The target is the L-rhamnose-binding lectin ELEL-1 from Acroporidae, or possibly one domain of it.

Target sequence: MRVELYGCCDFLSIIVCEGQTKEIRCESASKIRVLWANYGRLHRKTCPHSSIKTIDCRASTSLNNVRNICQDKTACTLRSNSGSFGGDPCGGTYKYLLVGYKCEN

Starting antibody Fv, with heavy (H:) and light (L:) chains each numbered sequentially: VH: QVQLVQSGAEVKKPGASVKVSCETSGYTFTDDLISWVRQAPGHGLEWMGWIDPEDGDTNYAQKLQGRVTMTTDTSTSTAYMELRSLRSDDTAVYYCARGESIMFILDYWGQGTLVTVSS VL: DIQMTQSPSSVSASVGDRVTITCRASQGIIYMLAWFQHKPGKAPKLLIYAAETLKSGVPSRFSGSGSGTDFTLTISSLQPEDFATYYCQQNHRDTFTFGQGTRLEIK

Every structure and binding outcome here is a prediction, and nothing has been measured.

Trial 1. What do H:Ile102→Val and H:Phe104→Tyr in CDR-H3 do together with L:Asn91→Glu in CDR-L3?

Result: Predicted affinity increases, and this becomes the baseline. H:Val102 keeps the contacts with target Ser13 and Ile15 and adds Leu98. H:Tyr104 lies against target His43, as phenylalanine did. L:Glu91 rests against His43 and hydrogen-bonds to it, replacing a backbone bond. A carboxylate is a plausible partner for histidine, but the replacements cannot be credited separately.

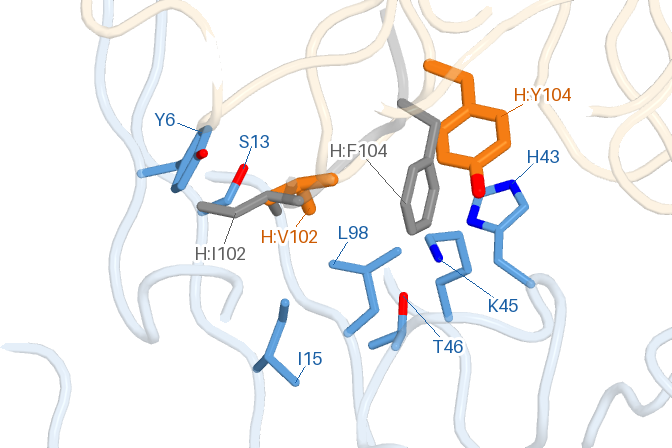
H:Ile102→Val and H:Phe104→Tyr near target Ser13, Ile15, His43 and Leu98, with old side chains gray, new ones orange and target residues blue. Here and below, any dashes link polar atoms that lie close in one sampled model; some don't hold up in repeat predictions, and the text doesn't count them.

Trial 2. How does the design respond to H:Leu33→Tyr in CDR-H1 with H:Met103→Trp and H:Tyr104→Thr in CDR-H3?

Result: It underperforms in silico, so the baseline stays. H:Tyr33 newly reaches target Arg2 and Lys45, and H:Thr104 still meets His43. H:Trp103 keeps methionine's partners, Trp36 and Leu98, and spreads to Phe11, Ser13, Val99 and Gly100. However, the antibody moves, separating H:Val102 from Ser13 and H:Ile105 from Phe11. The added bulk may displace neighbours, though no replacement is isolated.

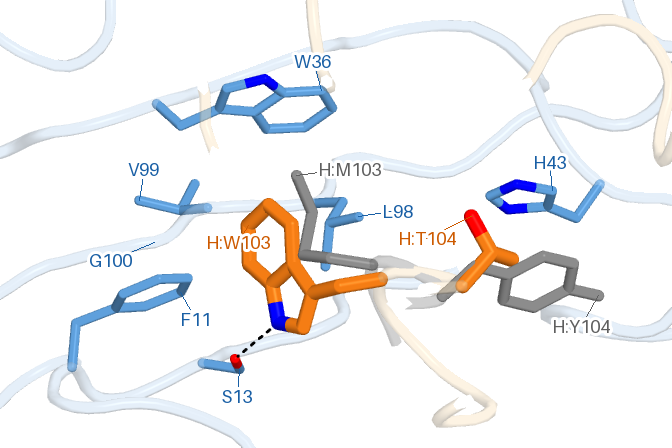
H:Met103→Trp and H:Tyr104→Thr with target Phe11, Ser13, Trp36, His43 and Leu98.

Trial 3. What happens with L:Thr53→Asn in CDR-L2?

Result: The design ranks higher and becomes the baseline. Threonine only grazes target Leu35, Trp36 and Lys102, whereas asparagine settles against Leu35. Its unbranched base and polar tip may fit this strand better, apparently outweighing a lost backbone hydrogen bond between L:Gly28 and target Arg58.

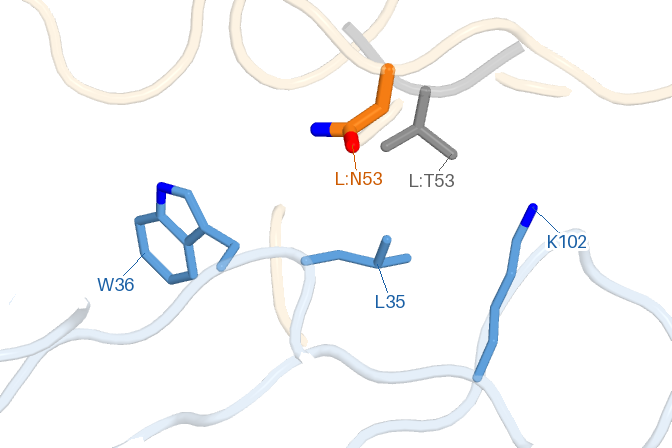
L:Thr53→Asn beside target Leu35, Trp36 and Lys102.

Trial 4. Does H:Asp32→Gln in CDR-H1 make a difference?

Result: Predicted affinity is about the same, and the baseline stays. Aspartate has no lasting contact, and the longer, neutral glutamine merely brushes target Cys8, probably too lightly to matter.

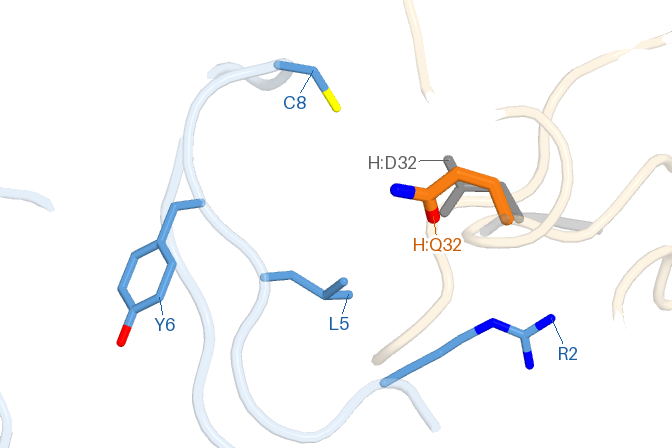
H:Asp32→Gln near target Arg2, Tyr6 and Cys8.

Trial 5. What follows from L:Ile29→Leu in CDR-L1?

Result: The design ranks level with the baseline, which is kept. Both residues make a backbone hydrogen bond to target Arg58, an interaction that exchanging similar hydrophobic side chains need not disturb.

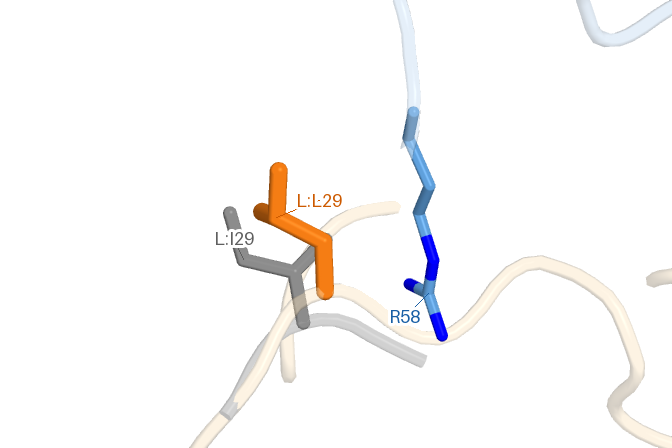
L:Ile29→Leu beside target Arg58.

Trial 6. How does L:Leu54→Tyr in CDR-L2 fare?

Result: It is a poorer predicted binder and is dropped. Leucine skims target Asp10, tyrosine finds no stable partner, and L:Tyr49 also leaves Asp10. These small changes do not fully explain the outcome, but leucine may help support the loop's shape.

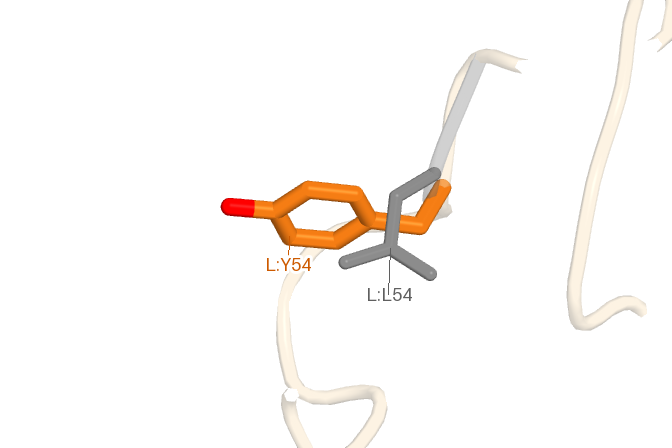
L:Leu54→Tyr, with no target residue close enough to be drawn.

Trial 7. What about H:Ser101→Gly in CDR-H3 with L:Leu54→Gly and L:Lys55→Tyr in CDR-L2?

Result: The combination comes out behind in the prediction and is set aside. L:Lys55's salt bridge to target Asp10 disappears, as does position 54's faint contact, while position 101 engages the target in neither form. H:Glu100 also leaves Phe11, and H:Val102 leaves Ser13. The glycines may loosen both loops, but the cause is not isolated.

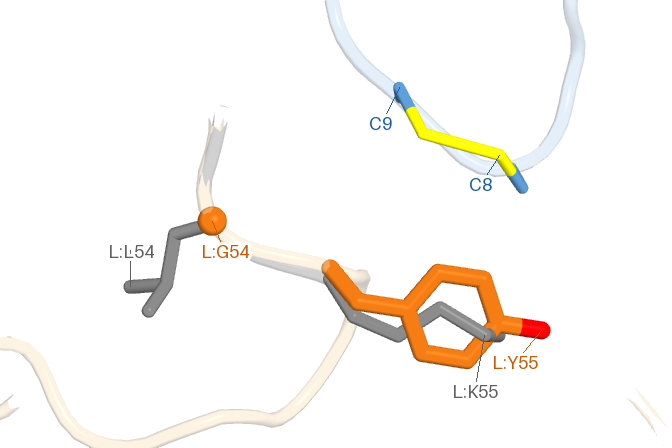
L:Lys55→Tyr and L:Leu54→Gly near target Cys8 and Cys9, with the old binder laid onto the new pose.

Trial 8. What comes of H:Asp52→Arg in CDR-H2, H:Arg98→Glu in CDR-H3 and L:Ala50→Pro in CDR-L2?

Result: Predicted affinity decreases, and the baseline holds. H:Arg52 still touches target Lys45, but like charges now meet where there was a salt bridge. H:Glu98 loses arginine's glancing contact with Cys8 and Cys9, while L:Pro50 keeps Trp36 and adds Leu35. The antibody repositions, and CDR-H3 loses contacts with Phe11 and Ser13, though H:Met103 picks up the latter. Repulsion is one possible contributor.

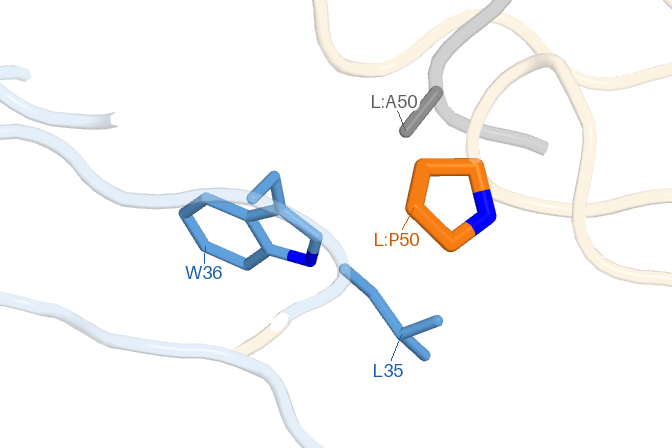
L:Ala50→Pro beside target Leu35 and Trp36.

Trial 9. What is the effect of L:Asp94→Glu in CDR-L3?

Result: The design outperforms the baseline in silico and replaces it. In the outgoing baseline, aspartate only lies against target His43. Glutamate also reaches Ile55, hydrogen-bonds to the Arg44 backbone and forms a salt bridge with Arg44. Aspartate made such contacts in the starting design, so the extra methylene probably brings them back within reach. Elsewhere, L:Glu52 gains a salt bridge to Arg67, while H:Trp50 and H:Asp52 lose packing against Lys45.

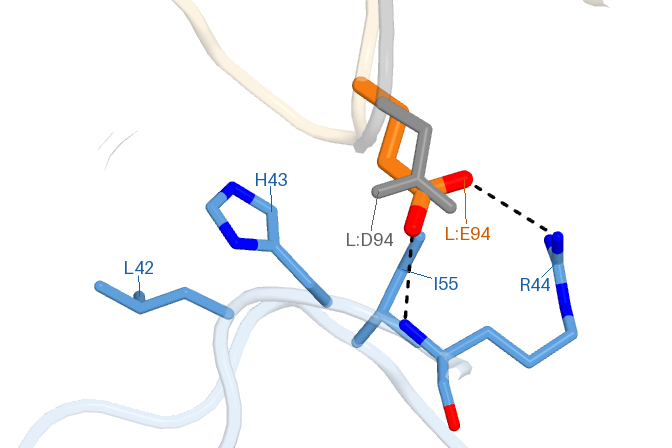
L:Asp94→Glu with target Leu42, His43, Arg44 and Ile55.

Trial 10. Where do H:Asp31→Asn in CDR-H1, H:Val102→Gly in CDR-H3 and L:Arg93→Lys in CDR-L3 leave the design?

Result: It comes out roughly even in the prediction, so the baseline stays. H:Asn31 preserves the backbone hydrogen bond to target Arg2, and L:Lys93 preserves contact with Ile55 and Asp56. H:Gly102 gives up valine's packing against Ser13, Ile15 and Leu98 and its backbone bond to His43, leaving only fleeting contacts. A new hydrogen bond from H:Glu100 to Ser13 may compensate.

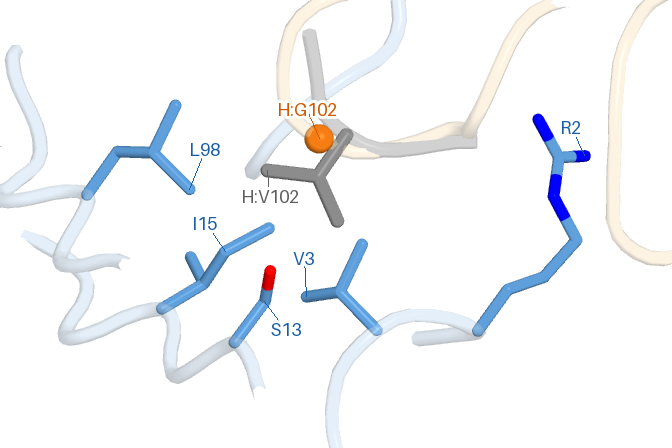
H:Val102→Gly near target Ser13, Ile15 and Leu98.

Trial 11. What does H:Glu100→Leu in CDR-H3 do?

Result: The ranking hardly moves, and the baseline is retained. Leucine keeps glutamate's contact with target Phe11 and adds Tyr6, aromatic neighbours that suit a hydrophobic side chain. Meanwhile H:Val102 leaves Ser13 and L:Tyr49 leaves Asp10, possibly cancelling any benefit.

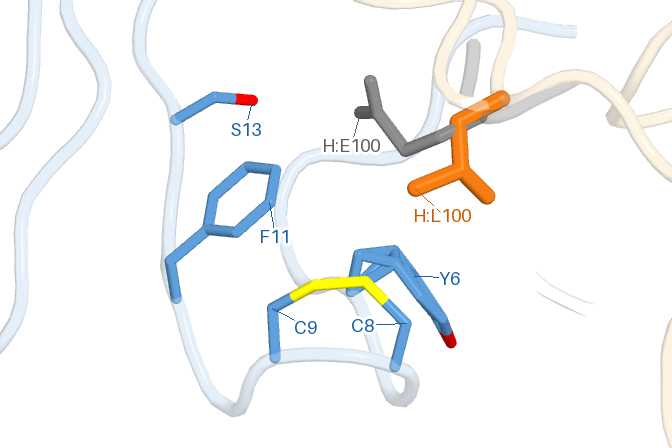
H:Glu100→Leu near target Tyr6, Phe11 and Ser13.

Trial 12. How do H:Asp55→Thr in CDR-H2, H:Ile105→Glu in CDR-H3 and L:Tyr49→Asn in the framework act together?

Result: The design ranks lower and is not kept. H:Thr55 loses the salt bridge to target Lys45, and H:Glu105 loses isoleucine's contact with Phe11. L:Asn49 retains Phe11 but not Asp10 or Trp36. As the antibody shifts, H:Glu54 takes over from H:Asp57 in pairing with Lys45. Polar side chains probably cover the aromatic patch less well, although the replacements cannot be separated.

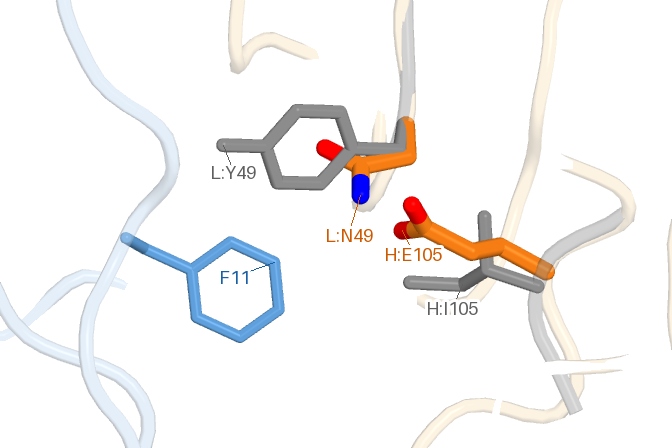
L:Tyr49→Asn and H:Ile105→Glu near target Phe11, with the old binder laid onto the new pose.

Trial 13. What does L:Lys55→Tyr in CDR-L2 do alone?

Result: Predicted affinity is essentially unchanged, and the baseline stays. Tyrosine rests against target Asp10 in place of the salt bridge, and L:His92 gains a hydrogen bond to Arg58. This suggests the other replacements mattered more in trial 7, although the baseline has since changed.

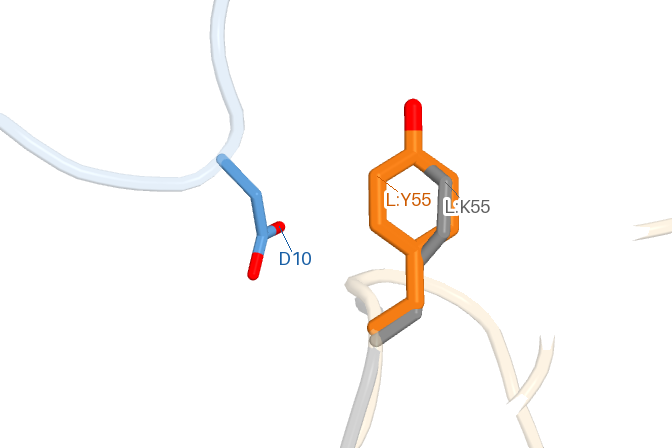
L:Lys55→Tyr beside target Asp10.

Trial 14. And L:Lys55→His at the same position?

Result: It performs like the baseline in silico and is not adopted. Histidine also trades the salt bridge for simple contact with target Asp10, suggesting that this charge pair is dispensable.

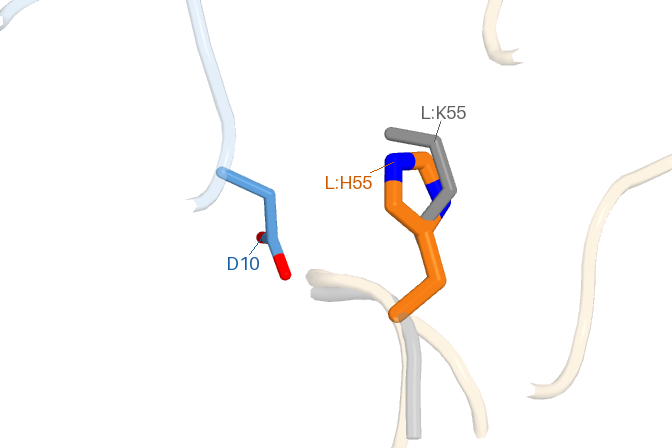
L:Lys55→His beside target Asp10.

Trial 15. How does H:Glu100→Ile in CDR-H3 compare?

Result: It ranks about the same, leaving the baseline in place. Like leucine, isoleucine keeps target Phe11 and adds Tyr6. This time no contacts are lost elsewhere, so the extra hydrophobic contact itself seems to be worth little.

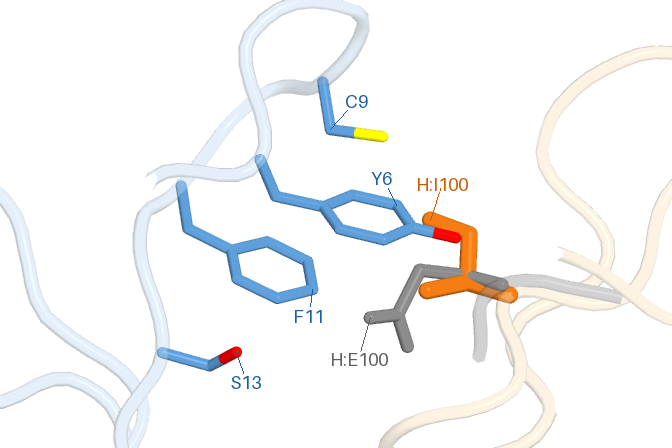
H:Glu100→Ile near target Tyr6, Phe11 and Ser13.

Trial 16. What happens with H:Asp52→Leu in CDR-H2, H:Val102→Ile in CDR-H3 and L:Tyr31→Ile in CDR-L1?

Result: The prediction is about even, and the baseline stays. H:Leu52 touches target Lys45 without a salt bridge, and H:Ile102 keeps valine's contacts except Ile15. L:Ile31 keeps Arg58 and adds Asn38 and Leu42. Gains may offset losses, or the neighbouring aspartates may be enough for Lys45.

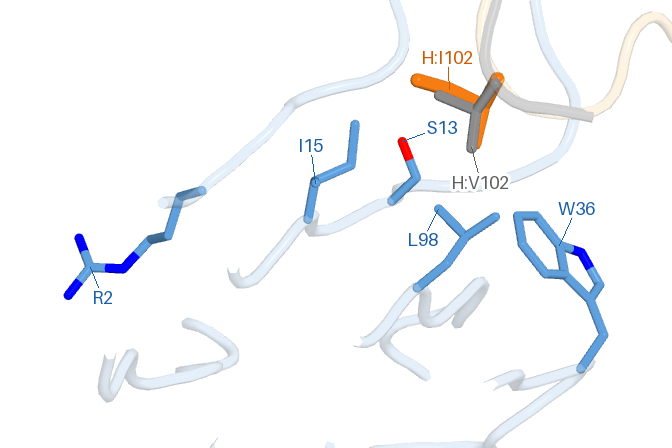
H:Val102→Ile near target Ser13, Ile15, Trp36 and Leu98.

Trial 17. What does H:Val102→Ile in CDR-H3 do by itself?

Result: Predicted affinity barely changes, so valine stays. Both residues contact target Ser13, Ile15 and Leu98 and make a backbone hydrogen bond to His43, while H:Asp57 gains packing against Lys45. The site seems indifferent to the extra carbon, hinting that trial 1 owed more to its other replacements.

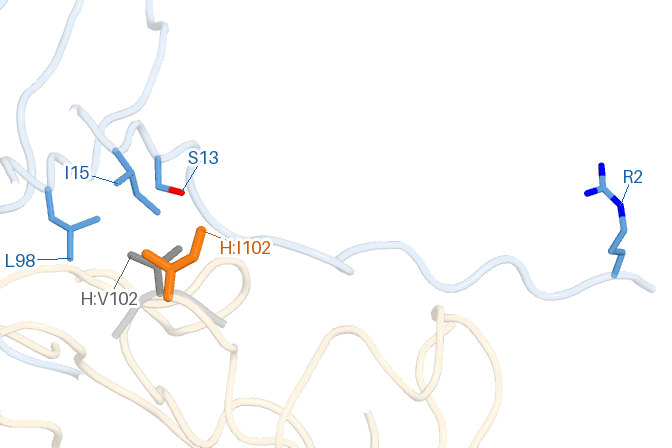
H:Val102→Ile near target Arg2, Ser13, Ile15 and Leu98.

The best design overall comes from trial 9 and carries H:Ile102→Val, H:Phe104→Tyr, L:Thr53→Asn, L:Asn91→Glu and L:Asp94→Glu. It is a far better predicted binder than the start, and its interface is modelled with confidence.

Final sequence: VH: QVQLVQSGAEVKKPGASVKVSCETSGYTFTDDLISWVRQAPGHGLEWMGWIDPEDGDTNYAQKLQGRVTMTTDTSTSTAYMELRSLRSDDTAVYYCARGESVMYILDYWGQGTLVTVSS VL: DIQMTQSPSSVSASVGDRVTITCRASQGIIYMLAWFQHKPGKAPKLLIYAAENLKSGVPSRFSGSGSGTDFTLTISSLQPEDFATYYCQQEHRETFTFGQGTRLEIK

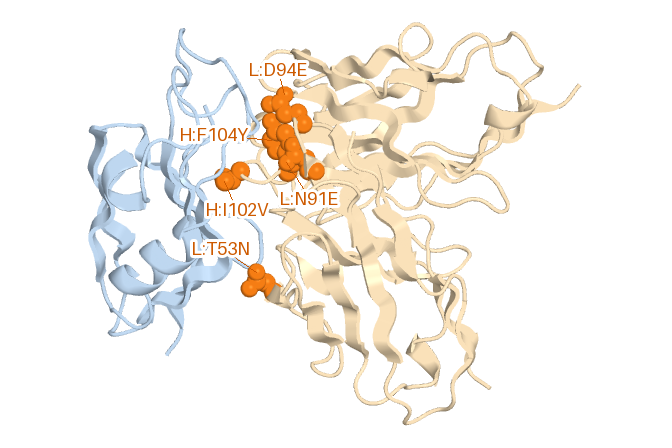
The whole final complex, with the target pale blue, the binder pale orange and side chains that differ from the start as orange spheres.

What does this target want from a binder? The predictions favor acidic side chains facing its His43, Arg44 and Lys45 loop: glutamate at L:94 for Arg44, L:Glu91 beside H:Tyr104 for His43, and aspartates at H:52, H:55 and H:57 around Lys45. They also favor hydrophobic cover for target Phe11, Trp36 and Leu98, supplied by H:Met103, H:Ile105, L:Tyr49 and valine or isoleucine at H:102. Asparagine suits L:53, where in the final model it lies against target Leu35 and hydrogen-bonds to its backbone. The clearest single gains come from L:Asn53 and L:Glu94, while H:32, H:100, L:29 and L:55 tolerate the alternatives tried.

The predictions argue against tyrosine at L:54, where leucine is best kept. With less certainty, because these appear only in combinations, they disfavor a positive charge facing Lys45, polar replacements at H:105 and L:49, tryptophan at H:103 with threonine at H:104, and glycines at H:101 and L:54. Added contacts alone do not reliably raise predicted affinity, especially when the antibody moves to make them.